# Mutating an antibody Fv against Desulfovibrio phage tail protein X

The antibody covers a short helix of Desulfovibrio phage tail protein X and the loop that follows it, a surface where aromatic and aliphatic side chains lie among lysines and acidic residues. All structures and binding outcomes here are computed predictions, and none comes from an assay.

Target sequence: MAAKTYRTVQGDAWDSIAYKLWAKEHFMHYLMAANPAHLDILVFTAGIELSVPALPVSSTTTEGLPPWMQ

Starting Fv: VH: QVQLKESGPGLVAPSQSLSITCTVSGFSLTSYVVSWIRQPPGKGLEWLGVISIIDYILYNSAFLSRLSISKDNSKSQVFLKMNSLQTDDTAIYYCVRSENARMDVWGAGTTVTVSS VL: DVLMTQTPLSLPVSLGDQASISCRSSQSLVNDNGKTYLEWYLQKPGQSPQLLIYKVSNRASGVPDRFSGSGSGTDFTLKINRVEAEDLGLYYCFQILDDSYTFGGGTKLEIK

Predicted complex (target, then binder):
Amino acid sequence: MAAKTYRTVQGDAWDSIAYKLWAKEHFMHYLMAANPAHLDILVFTAGIELSVPALPVSSTTTEGLPPWMQ
Amino acid sequence: QVQLKESGPGLVAPSQSLSITCTVSGFSLTSYVVSWIRQPPGKGLEWLGVISIIDYILYNSAFLSRLSISKDNSKSQVFLKMNSLQTDDTAIYYCVRSENARMDVWGAGTTVTVSS
Amino acid sequence: DVLMTQTPLSLPVSLGDQASISCRSSQSLVNDNGKTYLEWYLQKPGQSPQLLIYKVSNRASGVPDRFSGSGSGTDFTLKINRVEAEDLGLYYCFQILDDSYTFGGGTKLEIK
Repeated sequence: MAAKTYRTVQGDAWDSIAYKLWAKEHFMHYLMAANPAHLDILVFTAGIELSVPALPVSSTTTEGLPPWMQ
Repeated sequence: QVQLKESGPGLVAPSQSLSITCTVSGFSLTSYVVSWIRQPPGKGLEWLGVISIIDYILYNSAFLSRLSISKDNSKSQVFLKMNSLQTDDTAIYYCVRSENARMDVWGAGTTVTVSS
Repeated sequence: DVLMTQTPLSLPVSLGDQASISCRSSQSLVNDNGKTYLEWYLQKPGQSPQLLIYKVSNRASGVPDRFSGSGSGTDFTLKINRVEAEDLGLYYCFQILDDSYTFGGGTKLEIK
């Protein structure tokens, strides 16, 4: 997804969207920080556009390079 | 109807590679996460890894050196490749649809036997 | 890695009995978002596993209300109020904490 956006479906929540994007519900804080205008939403309706941030380099799916070379 | 169907080689010799294709129907790989699970004969379930809707991948750390997961959204297929098979890699291999970590729809599984 | 210990390994019951299955983690499963991602699965003989409970205590769609989940931190319990023949099989807990995705070792629910 080069567009860096996610369009919500009915019933989405911050943690369920983080799981869809990164397989890690606890990454919802990264998603929330990128979307301050929507922080009052607990359960999304369909059709809301969210910005998808780049994650910090610290995943177990890392490229095997030292941190300073990533 | 939501379905996942695994297709694998059945029998594989030790030291060779395993390739399994999971073909999904009734949902889009751009909307749902797919996980891979295996179950050795008479043993418990073992989580292998997951691929997200944006192709982000997590692997079980015990398999990082020899496991690869990929997908083709247009073909509705998810792929598992495992190198350097040994006899203890004999198992039923499942692909599973996940929503919010809930593995709600499982394939029927494909049996892979690693034997000389 | 987070280790998950399930007890008992085998649980013989009579139909109509209450059954309790325990799952204990090597560390707290409370994530930094305050939520706990602990699930229960049933594998009936000859079938693929099926989801019963998610987020500790929520029943999946179509799961009878005789199944309930509870617990917090490191200790979790699946309870079956009145065991029926269709409940027999292998039960697994499953957890997600950070990068650790771990099944318990399984509990076989079987007739005495």

HC and LC mark residues of the binder's heavy and light chains, and residues without either label belong to the target. Numbering is sequential along each chain and follows no antibody scheme. Each round is compared with the baseline, the best design so far.

## Round 1: LC I96V

The predicted binding call for LC I96V is no change. This CDR-L3 position only grazes target E25 with either side chain, so the carbon that valine lacks probably contributes little. The baseline keeps isoleucine.

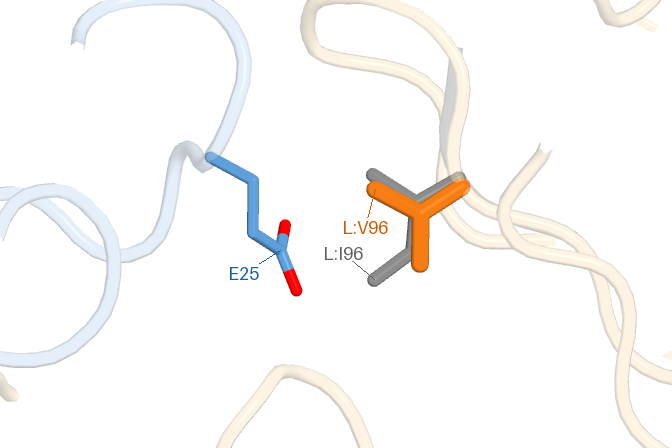
LC I96V beside target E25, with the old side chain in gray, the new one in orange and the target in blue. Only one of the repeated predictions is pictured each time, with dashes for its possible hydrogen bonds; the text follows the consensus of the predictions, so the two can differ.

## Round 2: HC S31D

HC S31D is predicted to be neutral for binding. Serine in CDR-H1 makes only glancing contact with target K20. Aspartate could in principle pair with that lysine, but it stays just as peripheral and forms no salt bridge. Serine stays.

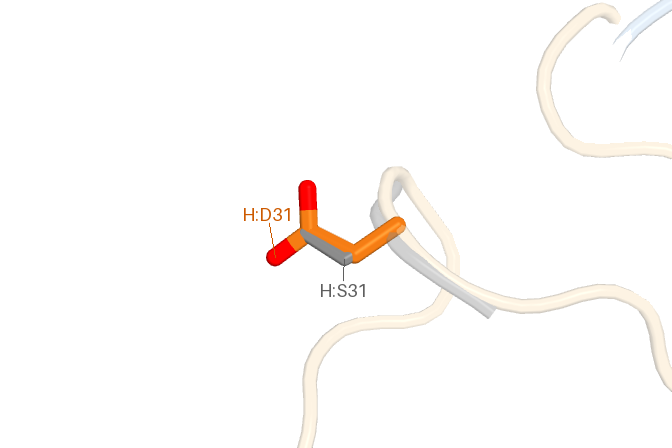
HC S31D, with no target residue close enough to be drawn.

## Round 3: HC I57T

With HC I57T, the Fv is expected to bind about as strongly as the baseline. Neither residue holds a steady target contact from this CDR-H2 position, which may be why added polarity makes no difference. The mutation is set aside.

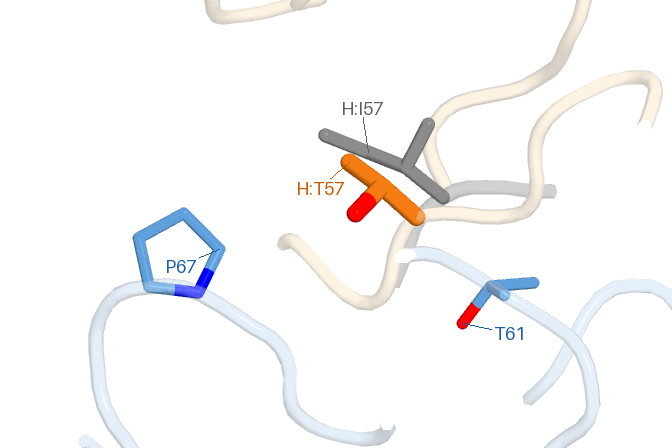
HC I57T with target T61 and P67.

## Round 4: HC I53S

HC I53S is flagged as probably indistinguishable from the baseline in predicted binding. The CDR-H2 isoleucine rests against target Y6, K20 and L21, and its backbone hydrogen-bonds to that of K20. Serine gives up the packing, keeps the backbone bond and adds a side-chain hydrogen bond to the K20 backbone.

Elsewhere, HC A101, LC Y37 and LC K55 gain interactions with E25, while the contacts of HC N100 with S16, LC N33 with M28 and LC Y37 with D15 disappear. Gains and losses may roughly cancel. Isoleucine stays.

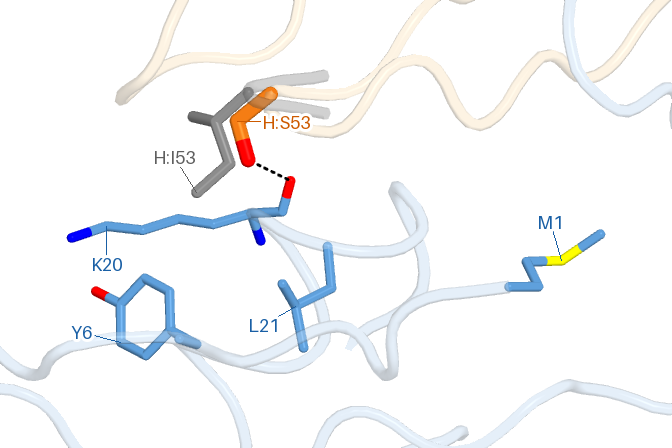
HC I53S with target M1, Y6, K20 and L21.

## Round 5: LC Y101R

LC Y101R leaves the Fv a stronger predicted binder. Tyrosine in CDR-L3 hydrogen-bonds to the backbone of target A23, and arginine does the same, while LC N31 loses contact with H26. These contacts do not explain the gain. The mutation joins the baseline.

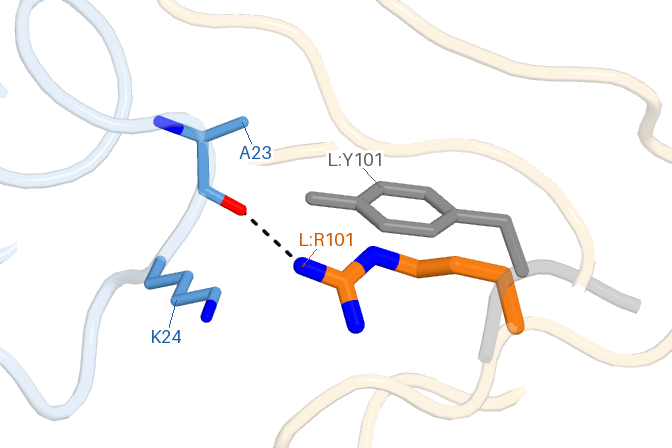
LC Y101R with target A23 and K24.

## Round 6: HC A101Y

HC A101Y weakens predicted binding. The CDR-H3 alanine sits against target Y19 and hydrogen-bonds through its backbone to E25. Tyrosine touches both residues but loses that bond.

Although LC R101 gains a salt bridge to E25, packing is lost between HC V50 and A23 and between HC S52 and L21. A plausible reading is that the bulky ring shifts the target against CDR-H2. Alanine is retained.

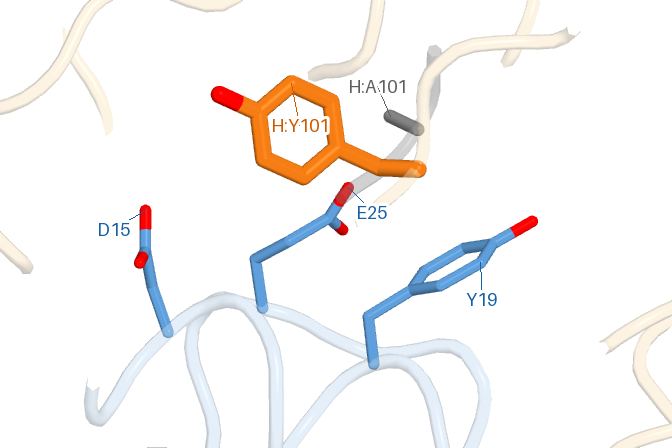
HC A101Y with target D15, Y19 and E25.

## Round 7: HC I57T in the LC Y101R background

The computed call for HC I57T on this baseline is no change. Here the isoleucine touches target G64, whereas threonine has no lasting contact. The G64 contact therefore seems to be worth little, and the baseline stands.

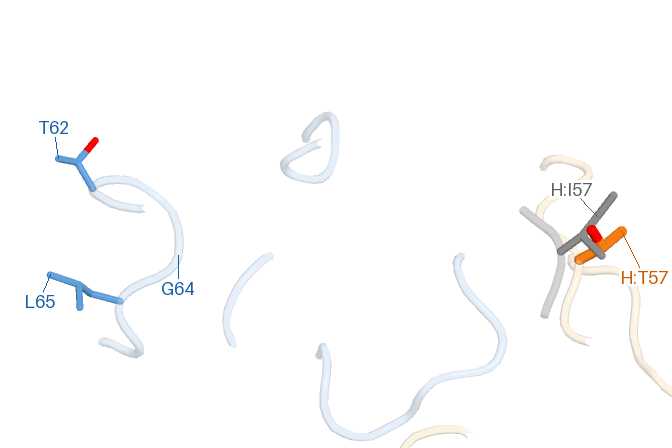
HC I57T with target T62, G64 and L65.

## Round 8: HC N100R

Applied to the baseline, HC N100R is predicted to be highly beneficial for binding. Asparagine in CDR-H3 lies against target S16. Arginine preserves that contact and also reaches the backbone of G11 with a hydrogen bond, a role suited to its long side chain and donor-rich tip.

The light chain's contacts shift too. The LC Y37 hydrogen bond and the LC K55 salt bridge both move from D15 to E25, and LC N33 gains contact with H26 while losing M28. The gain may come from the added reach, this rearrangement or both. HC N100R is carried forward with LC Y101R.

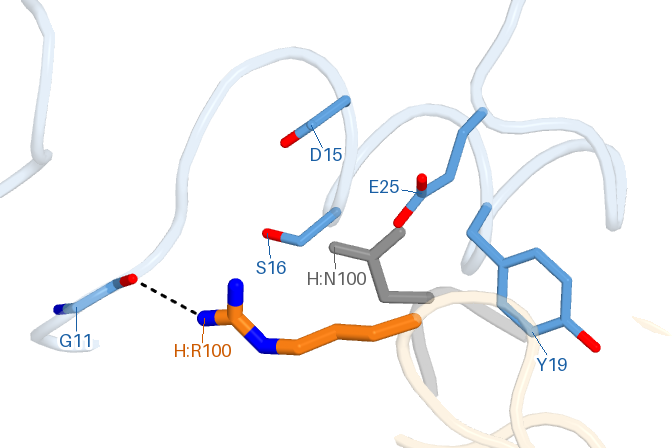
HC N100R with target G11, D15, S16, Y19 and E25.

## Round 9: HC S98Y

With HC S98Y, the Fv is expected to bind less strongly. Both serine and tyrosine at this CDR-H3 position lie against target Y19, and the larger residue finds no new partner. Crowding is possible, though the contacts alone do not account for the loss. Serine stays.

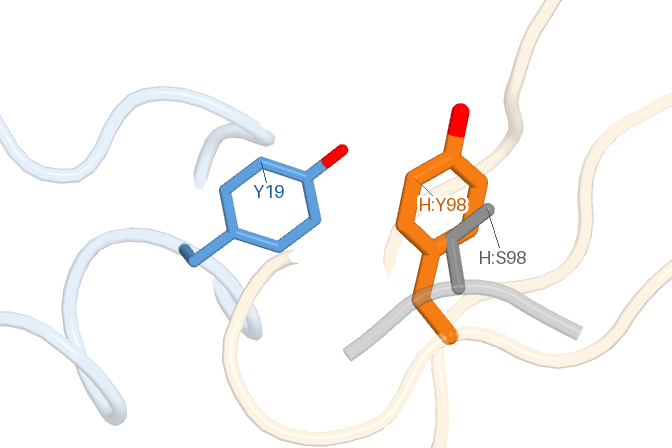
HC S98Y with target Y19.

## Round 10: HC E99D

HC E99D comes out as probably indistinguishable from the baseline in modelled binding. The CDR-H3 glutamate skims target Y19, and the shorter aspartate, with the same charge, skims Y19 and K20. HC R100 loses its hydrogen bond to G11 at no evident cost, which suggests that this bond alone does not explain round 8. Glutamate is retained.

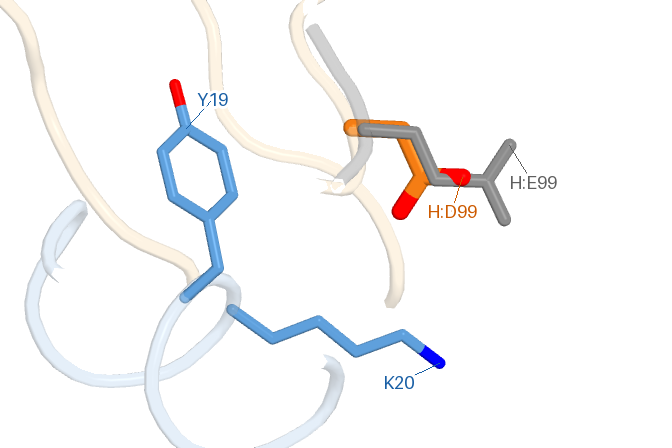
HC E99D with target Y19 and K20.

## Round 11: LC Y37M

LC Y37M leaves the Fv about as good a binder in the prediction. The CDR-L1 tyrosine leans on target E25 and hydrogen-bonds to it, whereas methionine has no hydroxyl and hardly reaches it. The salt bridge from LC K35 to D15 also goes.

In possible compensation, LC N31 meets H26, and LC N33 contacts M28 and hydrogen-bonds to the E25 backbone. The baseline keeps tyrosine.

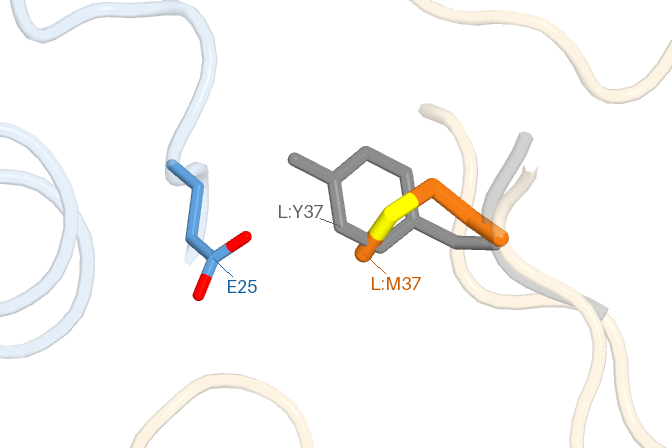
LC Y37M with target E25.

## Round 12: HC Y56W

HC Y56W leaves predicted binding essentially unchanged. The CDR-H2 tyrosine covers the hydrophobic target residues W22 and L55. Tryptophan covers them too and extends to T61 and E63, but HC L58 loses contact with K24. The wider reach brings no apparent net benefit and is not adopted.

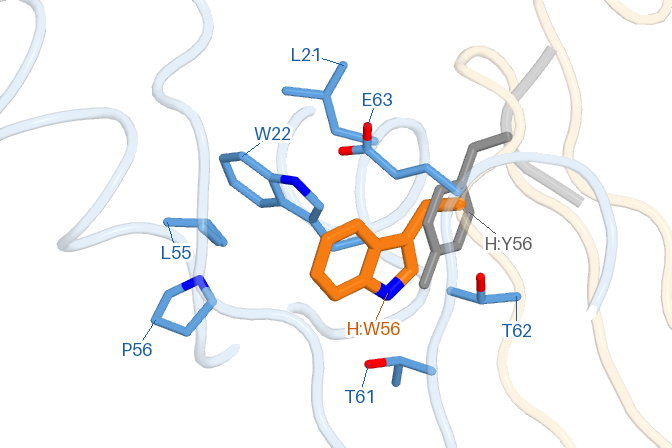
HC Y56W with target residues including W22, L55, T61 and E63.

## Round 13: HC Y56F

The predicted binding call for HC Y56F is no change. Phenylalanine keeps tyrosine's contacts with target W22 and L55. Together with round 12, this suggests that the patch accepts different aromatic rings and has no need of the hydroxyl. Tyrosine stays.

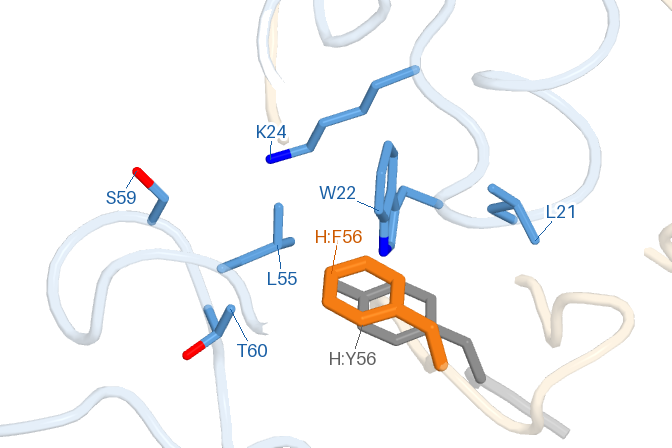
HC Y56F with target residues including L21, W22, K24 and L55.

## Round 14: HC I57M

HC I57M is predicted to be neutral for binding. Neither isoleucine nor the more flexible methionine keeps a steady target contact on this baseline. As with threonine, the result fits a tolerant position at the edge of the site. The baseline stands.

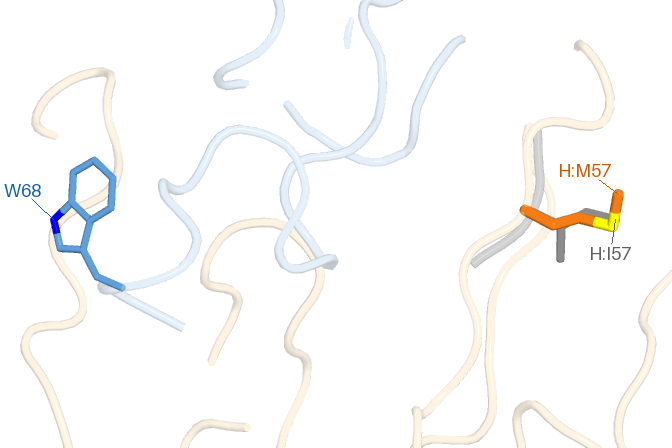
HC I57M with target W68.

## Round 15: LC D98G

With LC D98G, the Fv is expected to bind far less strongly. In the baseline, this CDR-L3 aspartate forms a salt bridge with target K24, and it both hydrogen-bonds to H26 and rests against it. Glycine retains only a faint contact with H26.

LC N33 also parts from H26, and the LC Y37 hydrogen bond and LC K55 salt bridge to E25 disappear. New hydrogen bonds from HC S98 to Y19 and from HC R100 to the Q10 backbone, plus HC R100 packing against G11, evidently do not compensate. The carboxylate may anchor the light chain on this target loop, and glycine may also loosen CDR-L3. Aspartate stays.

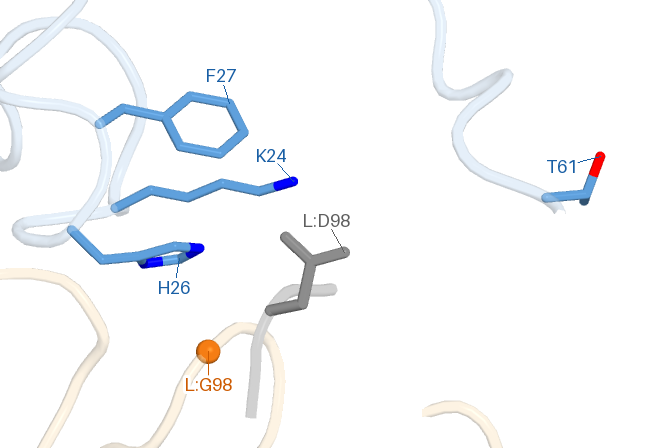
LC D98G with target K24, H26, F27 and T61.

## The resulting design

The best design overall is LC Y101R + HC N100R. It is predicted to bind far better than the starting Fv, and its interface is modelled with confidence.

Final Fv: VH: QVQLKESGPGLVAPSQSLSITCTVSGFSLTSYVVSWIRQPPGKGLEWLGVISIIDYILYNSAFLSRLSISKDNSKSQVFLKMNSLQTDDTAIYYCVRSERARMDVWGAGTTVTVSS VL: DVLMTQTPLSLPVSLGDQASISCRSSQSLVNDNGKTYLEWYLQKPGQSPQLLIYKVSNRASGVPDRFSGSGSGTDFTLKINRVEAEDLGLYYCFQILDDSRTFGGGTKLEIK

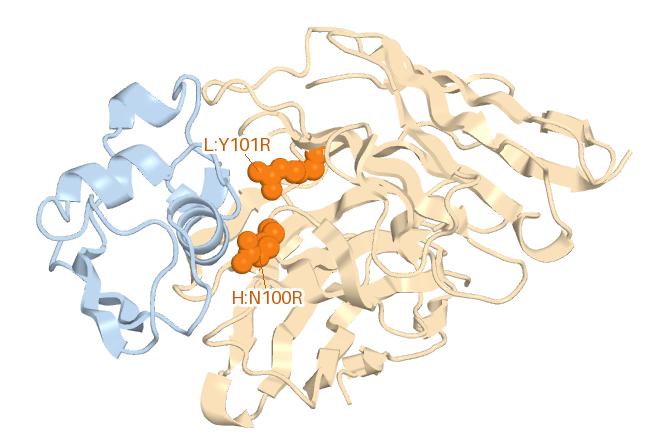
The final complex, with the target in pale blue, the binder in pale orange and the side chains of LC Y101R + HC N100R as orange spheres.

## What this target wants from a binder

Along the target helix, the predictions favor arginine at HC 100, reaching past S16 toward G11, and small residues at HC 98 and HC 101 against Y19. HC V33 and CDR-H2 cover the stretch from Y19 to K24, with HC S52 and HC I53 hydrogen-bonding to the target backbone. Serine can stand in at HC 53, and tyrosine, phenylalanine or tryptophan serves at HC 56 over W22 and L55.

On the adjoining loop, the predictions favor charged and polar partners: arginine at LC 101 for the A23 backbone, and aspartate at LC 98 for K24 and H26. LC D99 also pairs with K24, LC K55 with E25 and LC K35 with the helix residue D15, though no round tests these directly.

The substitutions tried at the peripheral positions HC 31, HC 57, HC 99 and LC 96 offer no predicted gain, nor does methionine at LC 37. The predictions argue against bulky tyrosine at HC 98 or HC 101 and, most strongly, against removing the acidic side chain at LC 98.